# Tuning a minibinder against uracil phosphoribosyltransferase

The target is a bacterial uracil phosphoribosyltransferase, and the starting design is a helical minibinder of 71 residues. All structures and binding effects here are model predictions, so experiments could show something different.

Target: MALEIIDHPLLRHKLNLVRDKHTPSERLRSLLEEITLMAMPFILSELPLKTERVETPMGVGSFEFVEEDRFVFVCILRAGLPMLSGALRALPKARAGFLAIKRDEHTLTPEIFYRRLPPLENRHVVVLDPMLATGGTLDLALKETKSMKPKRLLVFNLVASPQGLQRVMSAHPEVDFFLLSLDEGLSPAGYIVPGVGDIGDRLFTEGL

Starting design: DIMEYLKEEFEKNGIDPEEVLKYAKEYAKKKKGSITEQADAIFKKVAKGPHFNKKQIIKIKIMLKLVLVSQ

Structure prediction before any mutation:
């Protein structure tokens, strides 16, 4: 189990642009992509490497490369989608998986209503969602992905509530958690405070 | 267990986890101030040792917030 706070002033700057209610949707999408790309070196600090021979303009040499195909990025729809774009820019040969989770209106519990995952066995799996609020969505996503026997399971969130983080860390002691900010708490409606608002709507549907 | 993880991390930073738990319980009963304010106050009480750099302070305060919400 590990908890890492990515505290770099450039990432803090971009997160605070995401917090700004006046930041328009098109910029928010690019910011989430940029943040996720820039966070990859911190999240992926222990990478599987391989040595390959390369024909350079100045001759043949041997150089280290990341074993990119050992990685799967799992996107929590819809808000995780721009983050997936950023992650795949870092590791273009990685595979992607998708989960959409909503609260079942009868049981009031989270339920997967769309699932498209590649094989996860023996892969390094990174779950991407900008917000860790109550922890219910992430808890179900971690149960689903863990059942597929990944070699490692990591999570990247931009912002988390203390309550949601405590919940998922307690339930999933084998998971490594990475975030930019642990915020104050949750509003009565379950939004992170100060947070980033309803980031899914801000990214895709706000202003309609 | 998240509490065992946190205890080990406090010990690595020279902070007594039992002292942290004592103050966290006191603040949970009073329910005064934001979780950030409570973490700042506890940090001042338990971090009596040598210098902590900025990265260590950030992590210690986050761990204090996690203890606080566990109460």
């Amino acid at each position: 189990m590990a908890l890492e706070i990515i505290d770099h002033p450039l990432l803090r700057h971009k997160l605070n642009l995401v917090r700004d209610k006046h930041t328009p949707s098109e910029r928010l999408r690019s910011l989430l992509e940029e943040i996720t790309l820039m966070a990859m070196p911190f999240i992926l600090s222990e990478l599987p490497l391989k040595t390959e021979r390369v024909e350079t303009p100045m001759g043949v040499g041997s150089f280290e490369f990341v074993e990119e195909d050992r990685f799967v990025f799992v996107c929590i729809l819809r808000a995780g989608l721009p983050m997936l774009s950023g992650a795949l820019r870092a590791l273009p040969k990685a595979r992607a998986g998708f989960l959409a989770i909503k609260r079942d209106e009868h049981t009031l519990t989270p339920e997967i209503f769309y699932r498209r995952l590649p094989p996860l066995e023996n892969r390094h799996v990174v779950v991407l969602d900008p917000m860790l609020a109550t922890g219910g969505t992430l808890d179900l996503a971690l149960k689903e992905t863990k059942s597929m026997k990944p070699k490692r399971l990591l999570v990247f969130n931009l912002v988390a509530s203390p309550q949601g983080l405590q919940r998922v860390m307690s339930a999933h002691p084998e998971v490594d958690f990475f975030l930019l900010s642990l915020d104050e708490g949750l509003s009565p409606a379950g939004y992170i405070v100060p947070g980033v608002g309803d980031i899914g709507d801000r990214l895709f549907t706000e202003g309609l | 267990d998240i509490m065992e993880y946190l205890k080990e991390e406090f010990e690595k930073n020279g902070i007594d986890p039992e002292e942290v738990l004592k103050y966290a319980k006191e603040y949970a009963k009073k329910k005064k101030g934001s979780i950030t304010e409570q973490a700042d106050a506890i940090f001042k009480k338990v971090a009596k040792g040598p210098h902590f750099n900025k990265k260590q302070i950030i992590k210690i305060k986050i761990m204090l917030k996690l203890v606080l919400v566990s109460q």

The binder's first helix lies against the target's N-terminus and the helix carrying Gln166 and Met169. Its fourth helix runs across target Ile5, Leu182, Leu165 and Pro162, while the start of its third hydrogen-bonds to target Glu184. Each candidate is compared with the reference, meaning the best design so far.

## 1. I2L and I35L

In the binder's first helix, Ile2 rests on target Gln166, Met169 and Ser170. In the third, Ile35 contacts target Pro162 and Glu184. Benchmarked against the starting design, this candidate ranks higher for predicted binding and becomes the reference.

Leu2 keeps Gln166 and Met169, while Leu35 keeps Pro162 and a backbone hydrogen bond to Glu184. Neither adds a contact. Leucine may fit better or suit the helices better, but the two effects can't be separated.

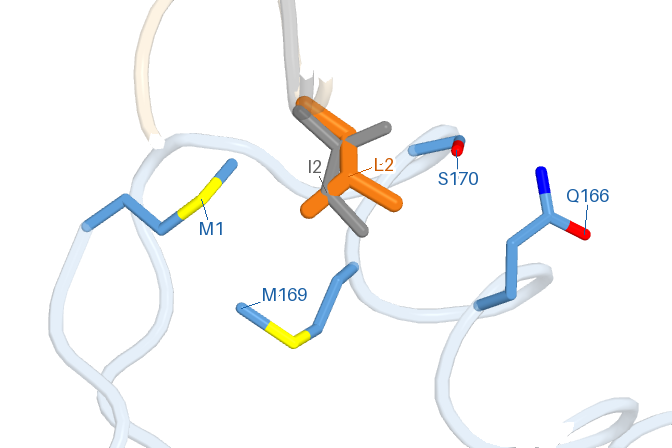
I2L beside target Met1, Gln166, Met169 and Ser170, with the old side chain in gray, the new one in orange and the target's residues in blue. These views use one predicted model apiece and draw its polar contacts as dashes; the discussion ignores those that don't recur across predictions.

## 2. L66Y

Binder Leu66, in the fourth helix, sits against target Leu165 and Gln166. Against the reference, L66Y likely loses on binding by a wide margin.

The candidate can't be placed reliably on the target, so there are no new contacts to interpret. A rigid ring with a polar tip may not fit where leucine does.

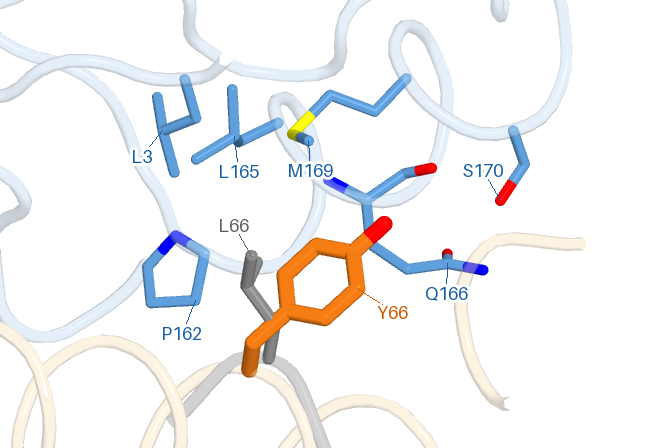
L66Y near target Pro162, Leu165, Gln166 and Met169.

## 3. Y5L and K59I

Binder Tyr5 covers target Met1, Ala2 and Met169. Both it and binder Lys59, in the fourth helix, hydrogen-bond to the backbone of target Leu3. The modelled interaction loses a great deal of strength against the reference.

Leu5 makes no lasting contact, and Ile59 touches target Met1 instead. Neither side chain can hydrogen-bond, so the likely cost is losing the bonds to Leu3 along with the ring's packing.

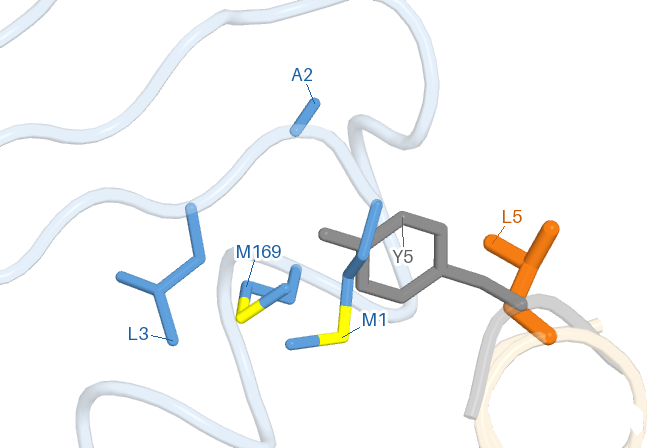
Y5L near target Met1, Ala2, Leu3 and Met169.

## 4. L2K and L35I

Binder Leu2 lies on target Gln166 and Met169, and Leu35 on target Pro162. This pair is worth a look because it sharply impairs predicted binding.

Ile35 resumes its original contacts, but Lys2 leaves Met169 and only grazes Gln166 and Ser170. Binder Tyr5 also loses its bond to target Leu3. I suspect the charge replacing a hydrophobic contact at position 2, though it isn't tested alone.

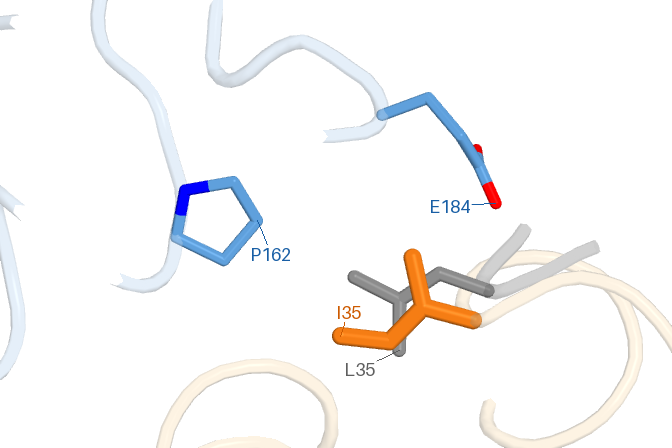
L35I beside target Pro162 and Glu184.

## 5. L2M and K65V

Binder Leu2 contacts target Gln166 and Met169, while Lys65 in the fourth helix leans on target Leu182. Together the substitutions are roughly neutral for predicted affinity, so the reference stands.

Met2 keeps leucine's partners, and Val65 meets target Pro162 as well as Leu182. Hydrogen bonds to target Glu184 drop away at binder positions 34 to 36, so the tie may hide offsetting effects.

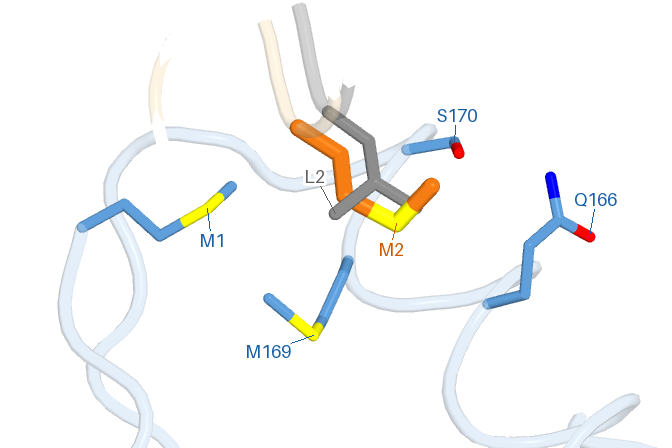
L2M near target Met1, Gln166, Met169 and Ser170.

## 6. K59S

Binder Lys59 hydrogen-bonds to the backbone of target Leu3. Benchmarked against the reference, K59S ranks about equally for predicted binding and isn't kept.

The short serine has no stable target contact, so that bond appears dispensable. This points toward Y5L in candidate 3, although isoleucine at 59 could carry its own penalty.

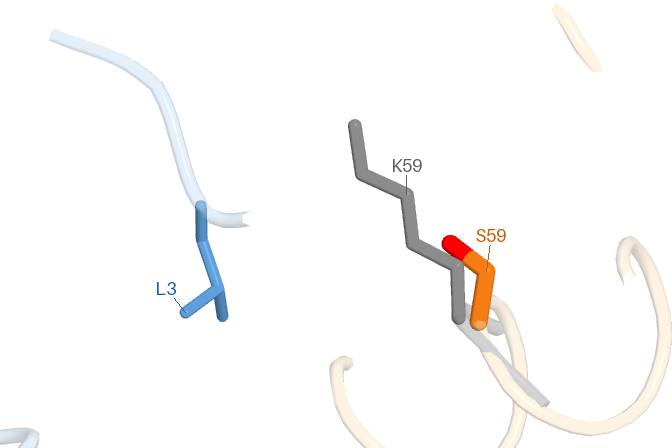
K59S near target Leu3.

## 7. I62A

Binder Ile62, in the fourth helix, faces target Ile5 and Leu182. Against the reference, I62A likely wins on binding, and it is carried forward.

Alanine still touches both residues. Binder Lys65 gains a hydrogen bond to the backbone of Leu182, while binder Ser34 loses one to target Glu184. The smaller side chain probably lets the helix settle more comfortably onto this hydrophobic patch.

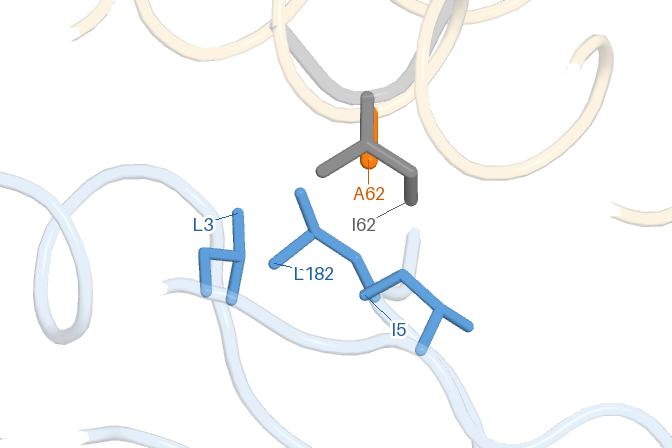
I62A facing target Leu3, Ile5 and Leu182.

## 8. Y5H and A62F

Binder Tyr5 holds the target's N-terminal residues and Met169, and Ala62 meets target Ile5 and Leu182. The predicted interaction is far weaker than the reference's.

No trustworthy binding position emerges. Phenylalanine may crowd the patch, and histidine may not match tyrosine's reach, but either could be responsible.

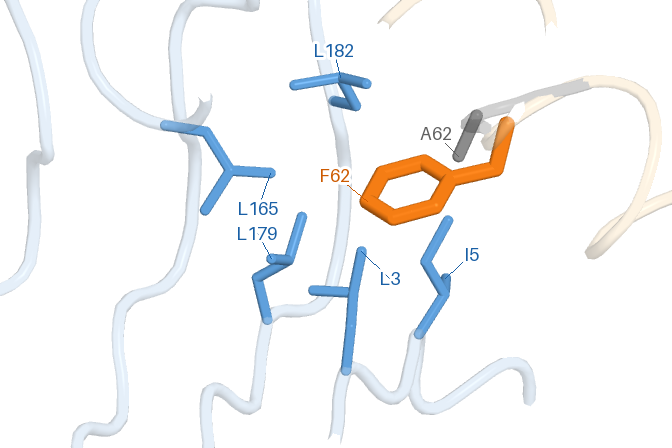
A62F near target Leu3, Ile5, Leu165, Leu179 and Leu182.

## 9. I58V and A62L

Binder Ile58 lies against target Ile5 and Asp7, one helical turn from Ala62 on target Ile5 and Leu182. The combination turns out to impair predicted binding severely.

Val58 keeps the same partners and Leu62 adds target Leu3, so lost contacts don't explain it. Crowding at 62 would fit candidates 7 and 8, though the shorter valine may contribute.

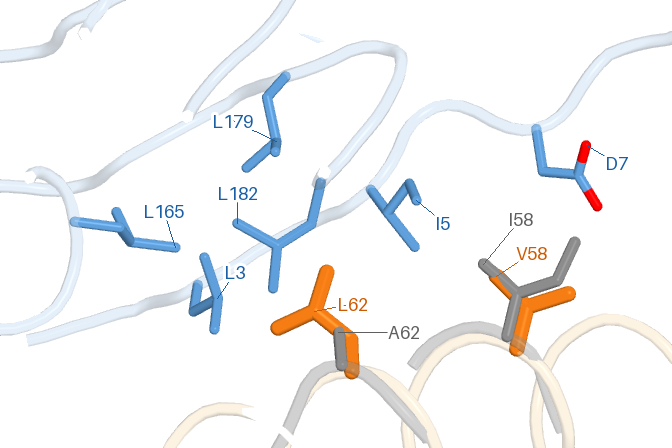
A62L and I58V near target Leu3, Ile5, Asp7 and Leu182.

## 10. L35K

Binder Leu35 touches target Pro162 and hydrogen-bonds through its backbone to target Glu184. The L35K substitution is about neutral for predicted affinity and isn't retained.

Lysine gives up Pro162 but preserves the backbone bond, which may explain why this position tolerates such different chemistry.

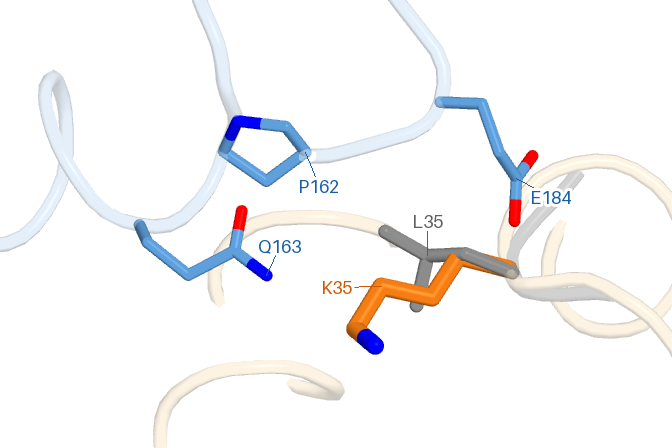
L35K near target Pro162, Gln163 and Glu184.

## 11. D1T

Asp1, at the binder's tip, only brushes target Met1. Benchmarked against the reference, D1T ranks about level for predicted binding, leaving the reference in place.

Threonine is just as peripheral, so removing the charge probably changes little at the interface.

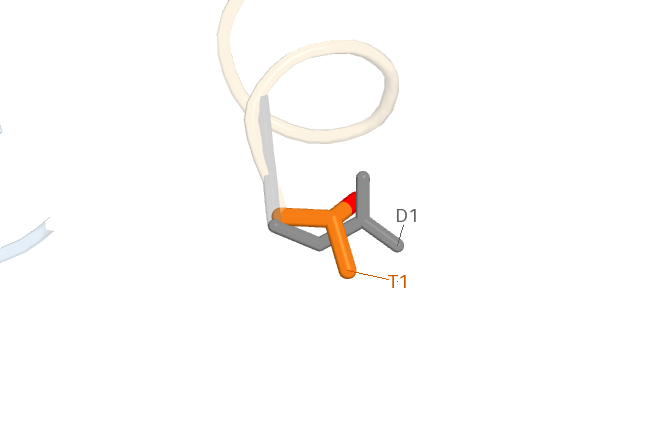
D1T, with no target residue close enough to draw.

## 12. L2W and S70R

Binder Leu2 sits on target Gln166 and Met169, while Ser70, late in the fourth helix, skims Gln166. Against the reference, the pair likely loses on binding.

Trp2 spreads onto target Met1 and Ser170, Arg70 stays marginal, and binder Val69 loses Gln166. The bulky ring may disturb neighboring packing, though arginine can't be ruled out.

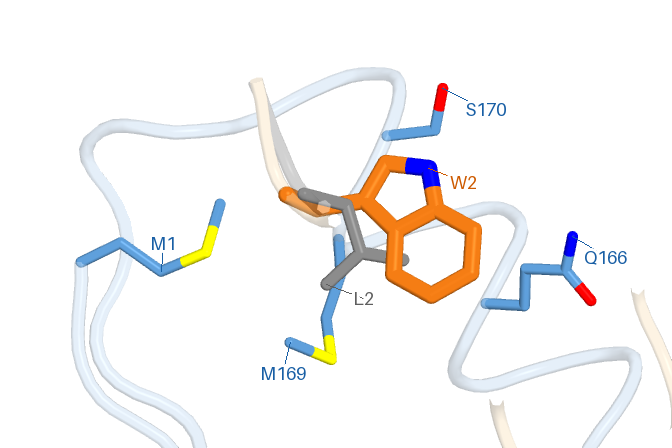
L2W beside target Met1, Gln166, Met169 and Ser170.

## 13. L2Q and T36V

Binder Leu2 covers target Gln166 and Met169. Thr36, in the third helix, bonds to target Glu184 through both backbone and side chain. The computed interaction loses much of its strength against the reference.

Gln2 touches only target Ser170, and Val36, lacking a hydroxyl, keeps just the backbone bond. Either mismatch could explain the drop: a polar group replacing hydrophobic packing, or a methyl beside a carboxylate.

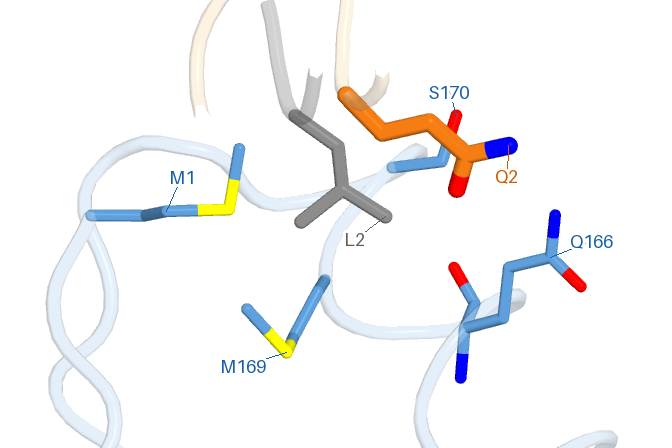
L2Q near target Met1, Gln166, Met169 and Ser170.

## 14. L35R and K54R

Binder Leu35 contacts target Pro162 and Glu184, while Lys54 in the fourth helix sits near the like-charged target Arg12. This pair merits a look because it improves predicted binding, becoming the reference.

Arg35 keeps leucine's contacts and adds a hydrogen bond to the backbone of Glu184. Arg54 remains near Arg12 but now forms a salt bridge with target Asp7. Arginine's reach and broad hydrogen-bonding tip could help at either site.

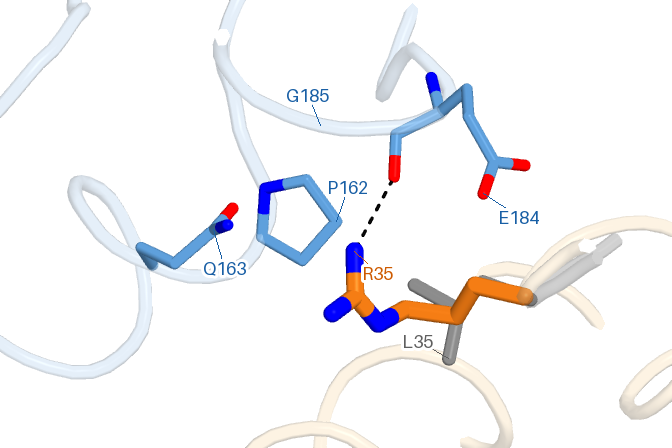
L35R beside target Pro162, Gln163, Glu184 and Gly185.

## 15. K31G and R35L

Binder Lys31, in a loop, has no persistent target contact, while Arg35 touches target Pro162 and bonds to Glu184. The substitutions are roughly neutral for predicted affinity, and the reference stays.

Gly31 doesn't engage the target either. Leu35 loses arginine's extra bond without evident cost, suggesting that K54R drives the previous gain, unless glycine compensates here.

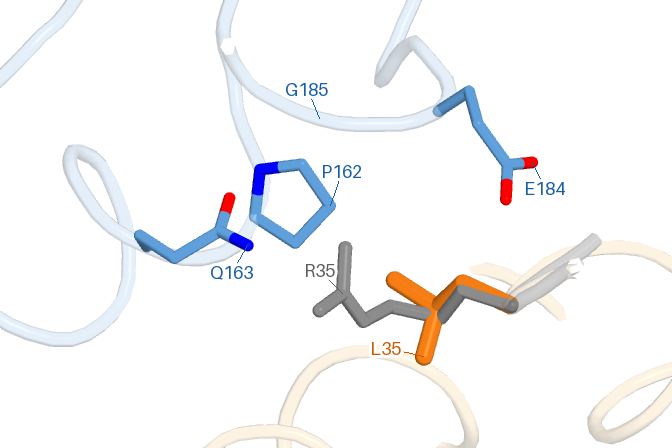
R35L beside target Pro162, Gln163, Glu184 and Gly185.

## The resulting design

The best design is candidate 14, carrying I2L, I35R, K54R and I62A relative to the start. Its predicted binding is far better than the starting design's, and its interface is modelled with confidence.

Final design: DLMEYLKEEFEKNGIDPEEVLKYAKEYAKKKKGSRTEQADAIFKKVAKGPHFNRKQIIKIKAMLKLVLVSQ

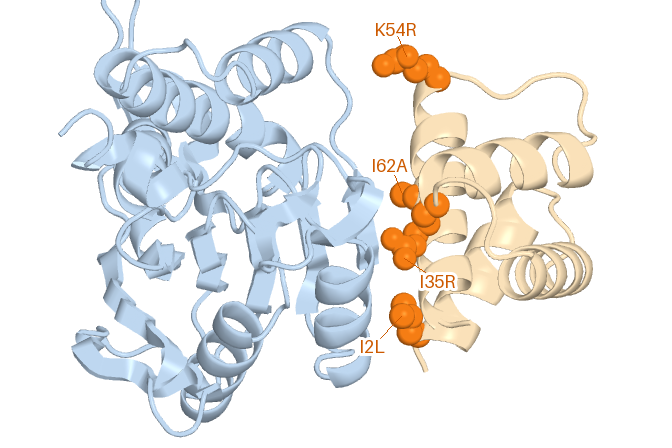
The final complex, with the target in pale blue, the binder in pale orange and the side chains that differ from the start as orange spheres.

## What this target wants

The predictions favor a fourth helix with small Ala62 over target Ile5 and Leu182, flanked by Ile58 and Leu66. Leucine or phenylalanine at 62 and tyrosine at 66 appear only in poorly ranked candidates.

In the first helix, they favor a medium hydrophobic residue at binder position 2 against target Met169, rather than lysine, glutamine or tryptophan. They also favor keeping Tyr5, which packs and bonds to the backbone of target Leu3. Both lessons rest on paired substitutions.

Around the edges, the favored design has Thr36 bonding to target Glu184 and Arg54 pairing with target Asp7. Binder positions 1, 35 and 59 look more forgiving. Overall, the predictions favor a well-sized side chain over one that merely touches more of the target.